Student: The target is a PH domain-containing protein from Nostocales: MVNEQHHFTSPEQQETEVWIDLMRERLKYLPNKLLAAEIEHYLKTIEENLHNQSLIDNCLYNIQILRLKSQQQPWIKLN

The starting nanobody, numbered sequentially like the target, is: EVQLVESGGGVVQPGGSLRLSCAASGFTSRYNYMYWYRQAAGIERELIASIYSNGLMQYVDSVKGRFTISRDNSENTMYLQMNSLRAEDTGLYYCAKPLNRLGLFLGDPDDLYYWGQGTLVTVSS

Predicted structure:
């Protein structure tokens, strides 16, 4: 039985959850494991704060900084 | 359906300026992330500038201080003002928009973004 309180998730929040899952899957194949751990920290912060657009944007901004500093572009190619 | 159309490319001398535009249509998300990429011959597409929904902006070091990303609040148009152009800035310039609000860069960009067809910038003396 689905709890009505659990159904109050916006379509945008659901999309964000899907993207977090996709990114976590791709992080498994990132060669720089310290970088992957830093990015996972920001993904967890986003996941815990799905309603806070400004915090989400700050997390995304920091992920971008990490990516550019690492020069890992694209980060991972899947088979 | 989401469409992105770049314009404003052209031929310019070193030290010159160009302003690129990206007209975005068909997106329904209230979140608005936009990226500029460029591609020189024989090289992979390079992210050069980003603008986030909350207004944060990011640039790669090679364009910092020369390029400015912006957007028009009343229209779905994004701009890249390029000043002090150099020969190494020659390439095909793309705007890109992620499929959802996160704007994440992991994985294959072709699978995760909407792309325009590009506008050519040639910097030659």
């Amino acid at each position: 039985m689905v709890n009505e309180q659990h159904h109050f998730t916006s379509p945008e929040q659901q999309e964000t959850e899907v993207w977090i899952d996709l990114m976590r899957e791709r992080l498994k194949y990132l060669p720089n494991k310290l970088l992957a751990a830093e990015i996972e920290h920001y993904l967890k912060t986003i996941e815990e704060n799905l309603h806070n657009q400004s915090l989400i944007d700050n997390c995304l901004y920091n992920i971008q900084i990490l990516r550019l500093k690492s020069q890992q572009q694209p980060w991972i190619k899947l088979n | 359906e989401v469409q992105l159309v770049e314009s404003g490319g052209g031929v310019v001398q070193p030290g010159g300026s160009l302003r690129l535009s990206c007209a975005a249509s068909g997106f329904t998300s209230r979140y608005n992330y936009m990226y500029w990429y460029r591609q020189a011959a024989g090289i992979e597409r390079e992210l050069i500038a980003s603008i986030y929904s909350n207004g944060l902006m990011q640039y790669v070091d090679s364009v910092k201080g020369r390029f400015t990303i912006s957007r028009d609040n009343s229209e779905n148009t994004m701009y890249l003002q390029m000043n002090s152009l150099r020969a190494e800035d020659t390439g095909l310039y793309y705007c890109a928009k992620p499929l959802n609000r996160l704007g994440l860069f992991l994985g294959d960009p072709d699978d995760l973004y909407y792309w325009g067809q590009g506008t050519l910038v040639t910097v030659s003396s």

Tutor: Every structure and binding effect here comes from predicting the complex and scoring its interface, not from measurement.

Student: What does Y31R+Y33E do in the binder's CDR1?

Tutor: It is predicted to impair binding. Y31 rests against target E12 and Q53, while Y33 hydrogen-bonds to target Q53 and D57 and covers L60. The mutant has no reliable pose, but losing both rings and putting an acid near D57 could explain the result. The start remains the running best.

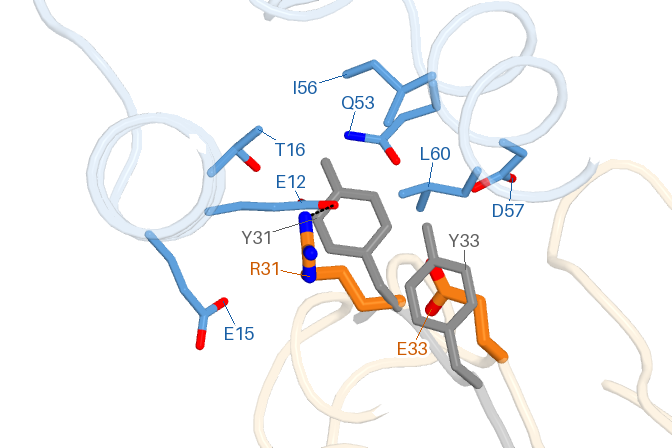
Y31R+Y33E near target E12, Q53, D57 and L60, with old side chains gray, new ones orange and target residues blue. The close-ups each come from a single predicted structure, whose polar contacts are dashed; the text goes by what most predictions agree on, which may be fewer bonds.

Student: How about Q58L+F105M, in CDR2 and CDR3?

Tutor: The modelled interface improves, and both replacements are kept. L58 retains glutamine's contacts with target Y61, Q64 and L68 and adds I65. F105 only grazes the target, whereas M105 reaches its M23 and L43. Either nonpolar fit may outweigh the loss of binder S53's backbone hydrogen bond to target D57.

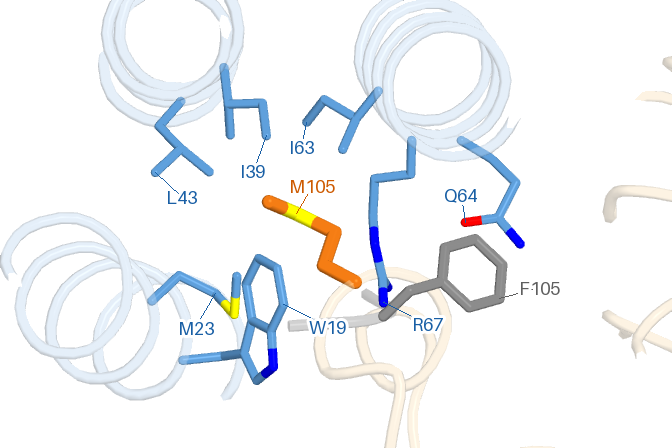
F105M with target M23, L43 and Q64.

Student: And R30S+L99K, in CDR1 and CDR3?

Tutor: This mutant is far superior by the score and becomes the running best. R30 hardly meets target E12, but S30 hydrogen-bonds to it through both backbone and side chain. Neither residue at binder position 99 makes steady contact. Serine seems the likelier contributor, although the pose also shifts, restoring the binder's S53 bond and taking its M105 off target M23 and L43.

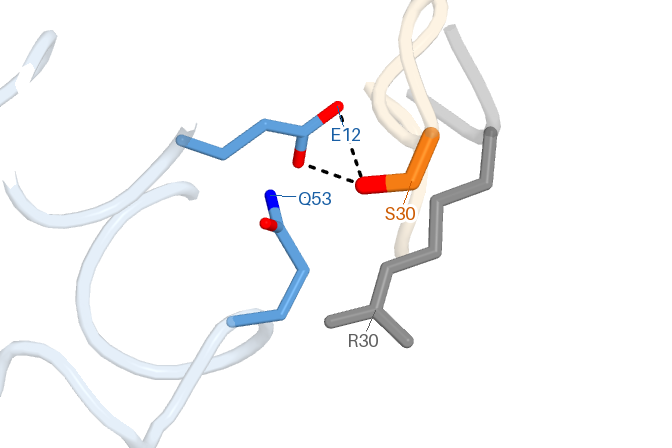
R30S beside target E12 and Q53.

Student: What happens with N100E+M105V in CDR3?

Tutor: The modelled interface deteriorates sharply. N100 lies against target W19, and M105 now against target W75, while their replacements only skim the surface. Valine may be too short, and a charge may suit the tryptophan's face poorly. Binder S30 also loses its backbone bond to target E12.

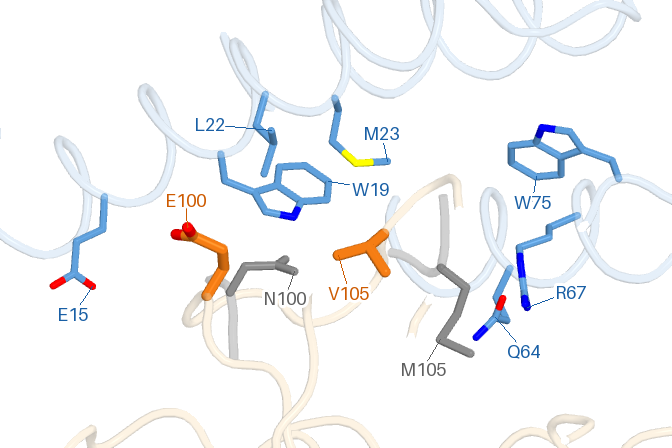
N100E+M105V among target W19, L22, M23 and W75.

Student: Suppose the mutant is S30K+L58V?

Tutor: It is far inferior by the score. K30 loses serine's bonds to target E12 and finds no steady partner, despite its complementary charge. V58 still touches target Y61 and Q64 but gives up I65 and L68, suggesting that leucine's extra reach matters along this helix.

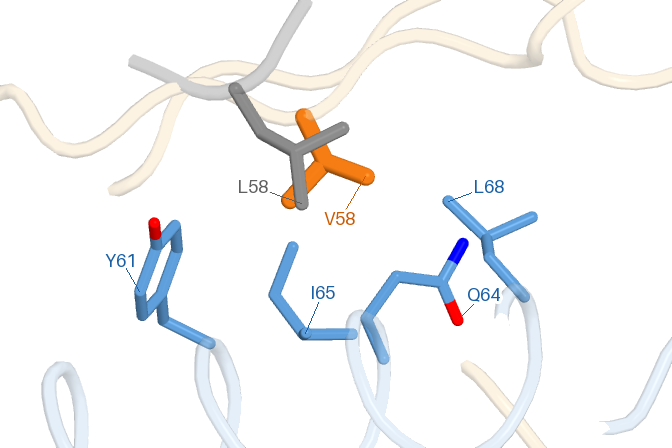
L58V with target Y61, Q64, I65 and L68.

Student: What about L104F+Y113N in CDR3?

Tutor: Predicted binding is about unchanged, so neither is carried forward. L104 contacts target M23, L60 and I63; phenylalanine contacts L60 and Q64. Binder M105 picks up target M23 and I63, perhaps compensating. Y113 only brushes target Q64, so little contact is lost with asparagine.

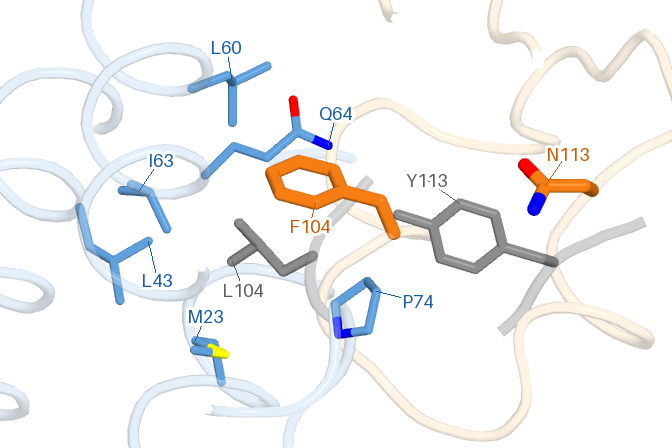
L104F+Y113N near target M23, L60, I63 and Q64.

Student: How does S30T+N100Y fare?

Tutor: It is predicted to impair binding greatly. Threonine keeps a hydroxyl yet loses serine's bonds to target E12, possibly because its branch hinders the geometry. Y100 trades target W19 for V18 and L22. Either replacement could be responsible.

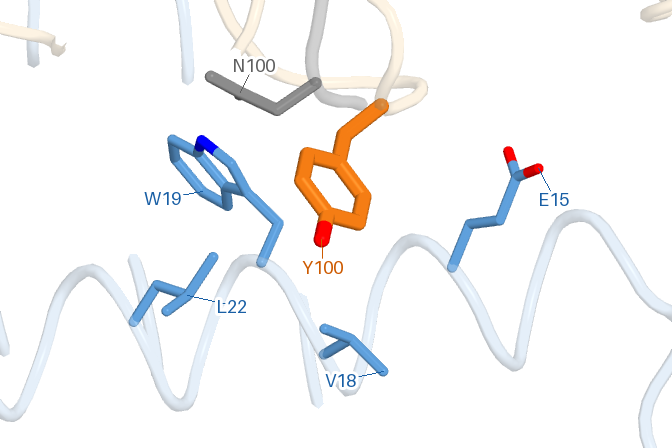
N100Y with target V18, W19 and L22.

Student: And L56H+M57I in CDR2?

Tutor: By the score it is inferior. H56 preserves leucine's packing against target N58 and Y61 and adds a hydrogen bond to N58, while binder position 57 stays marginal. Elsewhere, contacts are both gained and lost, with binder N54 dropping a bond to target S54. These changes don't clearly explain the decline.

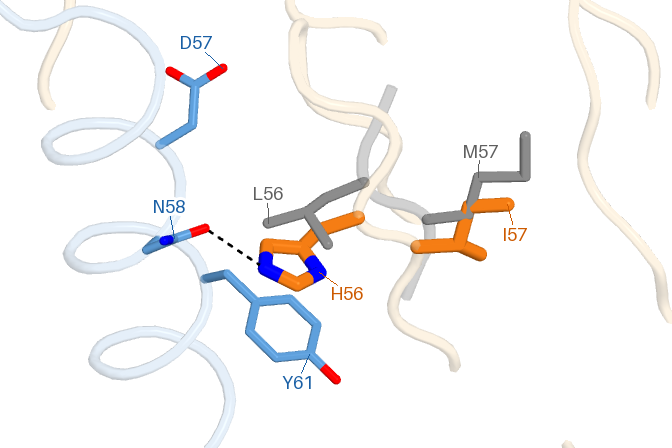
L56H+M57I beside target D57, N58 and Y61.

Student: What comes of L58K+M105L?

Tutor: The modelled interface deteriorates severely, leaving no trustworthy pose. L58 sits among target Y61, Q64, I65 and L68, a largely nonpolar patch where lysine's charge would probably be costly to bury. Binder M105, which touches target W75, changes too, so the cause is uncertain.

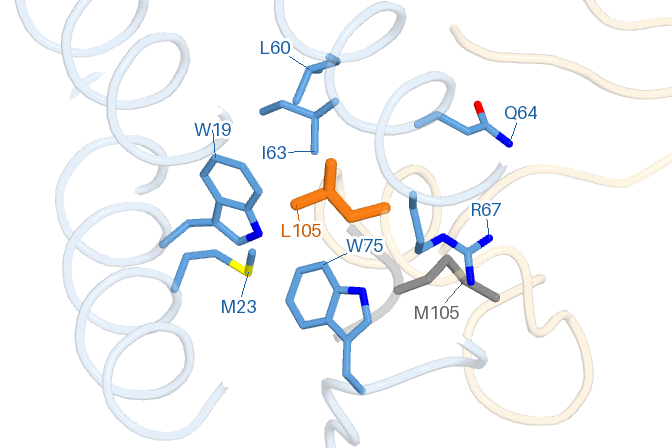
M105L among target M23, I63 and W75.

Student: What does S29L+S30F do in CDR1?

Tutor: This mutant is far inferior to the running best by the score. S29 scarcely touches target E12, but S30 hydrogen-bonds to it, which a phenylalanine side chain cannot do. The mutant cannot be placed confidently; bulky, greasy residues plausibly make poor neighbours for that acid.

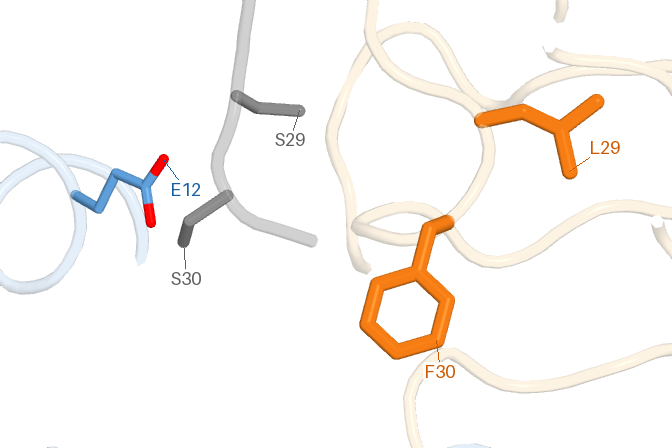
S29L+S30F near target E12, with the mutant laid onto the earlier design's pose.

Student: How about R101L+L102F in CDR3?

Tutor: Binding is predicted to be greatly impaired. R101 hydrogen-bonds to target T16 and Q53, and L102 nestles among target W19, I20, M23 and L60. In a shifted pose, L101 touches target T16 and W19, with a backbone bond to the latter, and F102 meets only target W19 and L22. Losing arginine's polar contacts may let the loop slip.

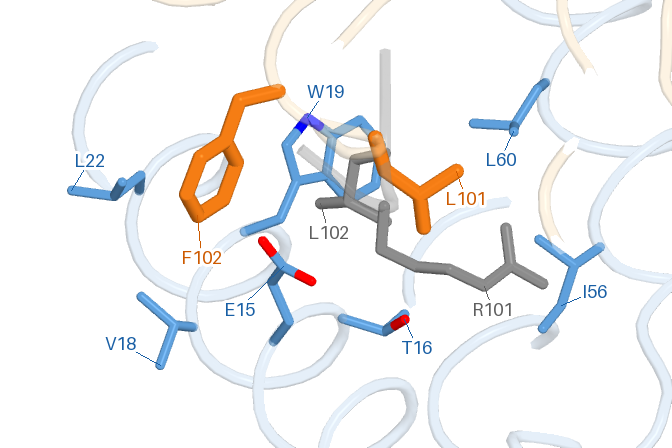
R101L+L102F near target T16, W19 and L22, with the old binder laid onto the new pose.

Student: And G107E+L112Y, further along that loop?

Tutor: The modelled interface improves, making this the running best. G107 has almost no contact, whereas E107 lies against target W75, hydrogen-bonds to its backbone and pairs backbone to backbone with target I76. Y112 reaches target W19 and L78, where leucine has no steady partner. Binder R101 also gains a salt bridge to target E12, and binder M105 regains target M23 and L43. Both replacements extend the interface onto target loop residues, so both may help.

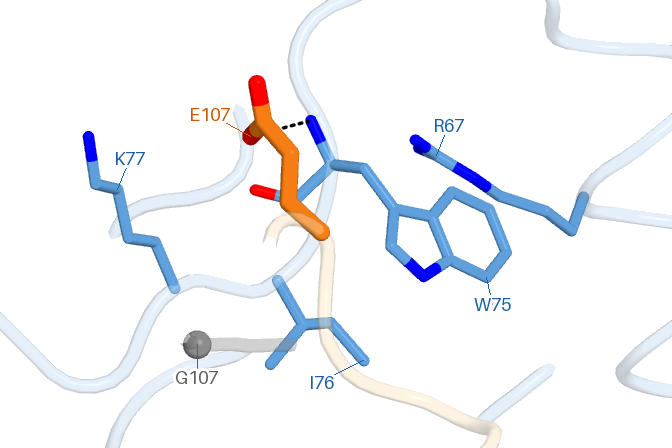
G107E near target W75, I76 and K77, with the old binder laid onto the new pose.

Student: What is the result of N54S+L102F, in CDR2 and CDR3?

Tutor: It is inferior by the score. Binder N54 hydrogen-bonds to target S54, D57 and N58, while the shorter serine holds only D57. F102 touches more than leucine does, adding target T16, M23, L43 and L60 to W19 and I20. However, binder M105 loses target L43, and binder E107 its bond to target W75. The thinner polar network or crowding by the ring could be the cost.

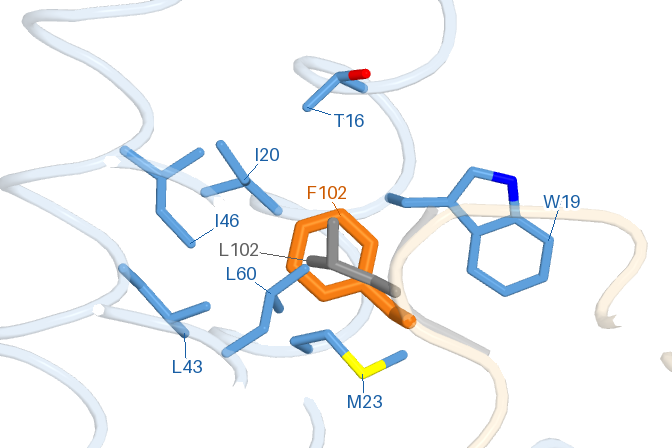
L102F among target W19, I20, M23, L43 and L60.

Student: What about S30G+M105L?

Tutor: The pair is predicted to impair binding. G30 makes backbone bonds to target E12 and Q53 but lacks serine's hydroxyl. L105 keeps target M23 and I63 and adds L60, yet loses L43 and the backbone bond to W75. Methionine's longer, unbranched chain may fit this site better.

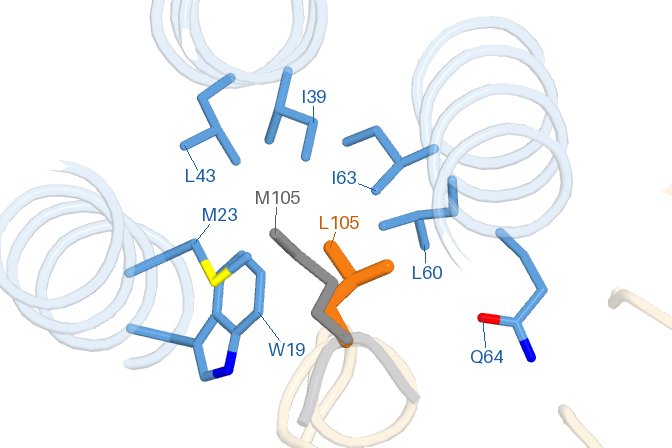
M105L with target M23, L43, L60 and I63.

Student: And Y31N+M105N?

Tutor: Here the modelled interface deteriorates greatly. N31 loses tyrosine's packing against target E12. N105 leaves target M23, L43, I63 and W75, making only a backbone bond to R67. A small polar amide is probably a poor match for that hydrophobic cluster, though binder S30 also loses its backbone bond to target E12.

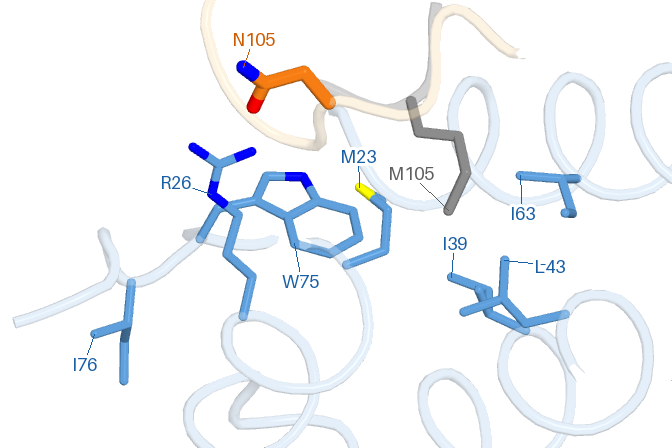
M105N with target M23, L43, I63 and W75.

Student: How does Y52N+N54D fare in CDR2?

Tutor: It is far inferior by the score, with no dependable pose. Y52 spreads over target D57, L60 and Y61 and hydrogen-bonds to Q64, a span asparagine is unlikely to cover. Binder D54 replaces a hydrogen-bond donor with a negative charge, which target D57 may repel.

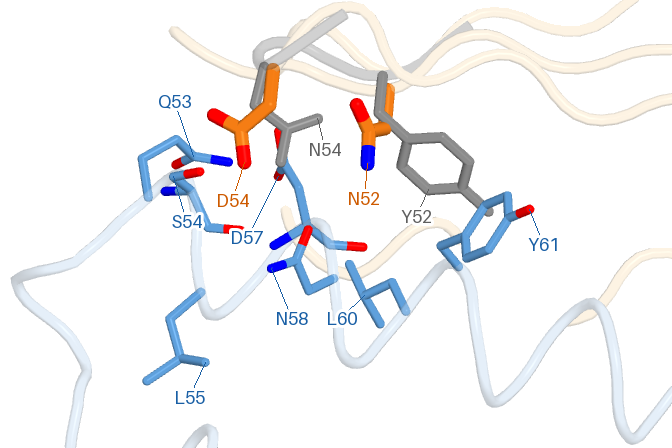
Y52N+N54D near target S54, D57, N58 and Y61, with the mutant laid onto the earlier design's pose.

Student: What does S50H+L58Q do in the same loop?

Tutor: It is predicted to impair binding severely. H50 loses serine's hydrogen bond to target Q64. Q58 bonds to the backbone of target Y61 but loses I65 and L68, and the binder's framework residues L47 and V60 come away from target Q64 and L68. That fits a preference for leucine at 58, although histidine's bulk may contribute.

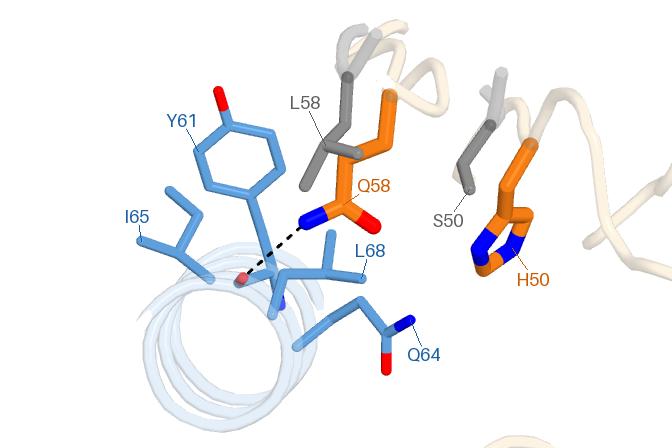
S50H+L58Q beside target Y61, Q64, I65 and L68.

Student: Which design ranks highest overall?

Tutor: The one carrying R30S+Q58L+L99K+F105M+G107E+L112Y. It is far superior to the start by the score, and its interface is confidently predicted: EVQLVESGGGVVQPGGSLRLSCAASGFTSSYNYMYWYRQAAGIERELIASIYSNGLMLYVDSVKGRFTISRDNSENTMYLQMNSLRAEDTGLYYCAKPKNRLGLMLEDPDDYYYWGQGTLVTVSS

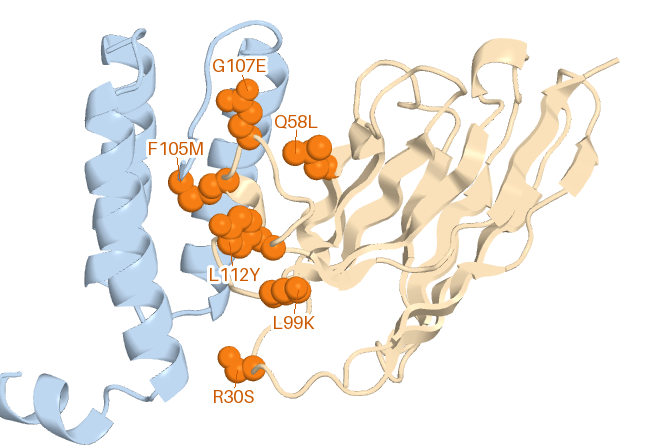
The whole final complex, with the target pale blue, the binder pale orange and side chains that differ from the start as orange spheres.

Student: So what does this target want from a binder?

Tutor: Replacements come in pairs, so individual preferences are inferences. In CDR1, the predictions favor a small hydrogen-bonding S30 and an aromatic Y31 at target E12, with Y33 bonding to target Q53 and D57. In CDR2, they favor a small S50, an aromatic Y52 and a neutral amide at 54 along the target helix from S54 to Q64, then a nonpolar L58 long enough to reach target I65 and L68.

In CDR3, they favor R101 for a salt bridge to target E12, leucine at 102 against target W19 and I20, and a flexible M105 among target M23, L43 and I63. Binder position 104 appears to accept leucine or phenylalanine. E107 and Y112 extend the contact to the target loop from W75 to L78.

The predictions disfavor bulky or branched residues at binder position 30, acids facing target D57, and shorter or polar side chains at binder positions 58 and 105. Added contacts, as with binder H56 or F102, do not guarantee better predicted binding.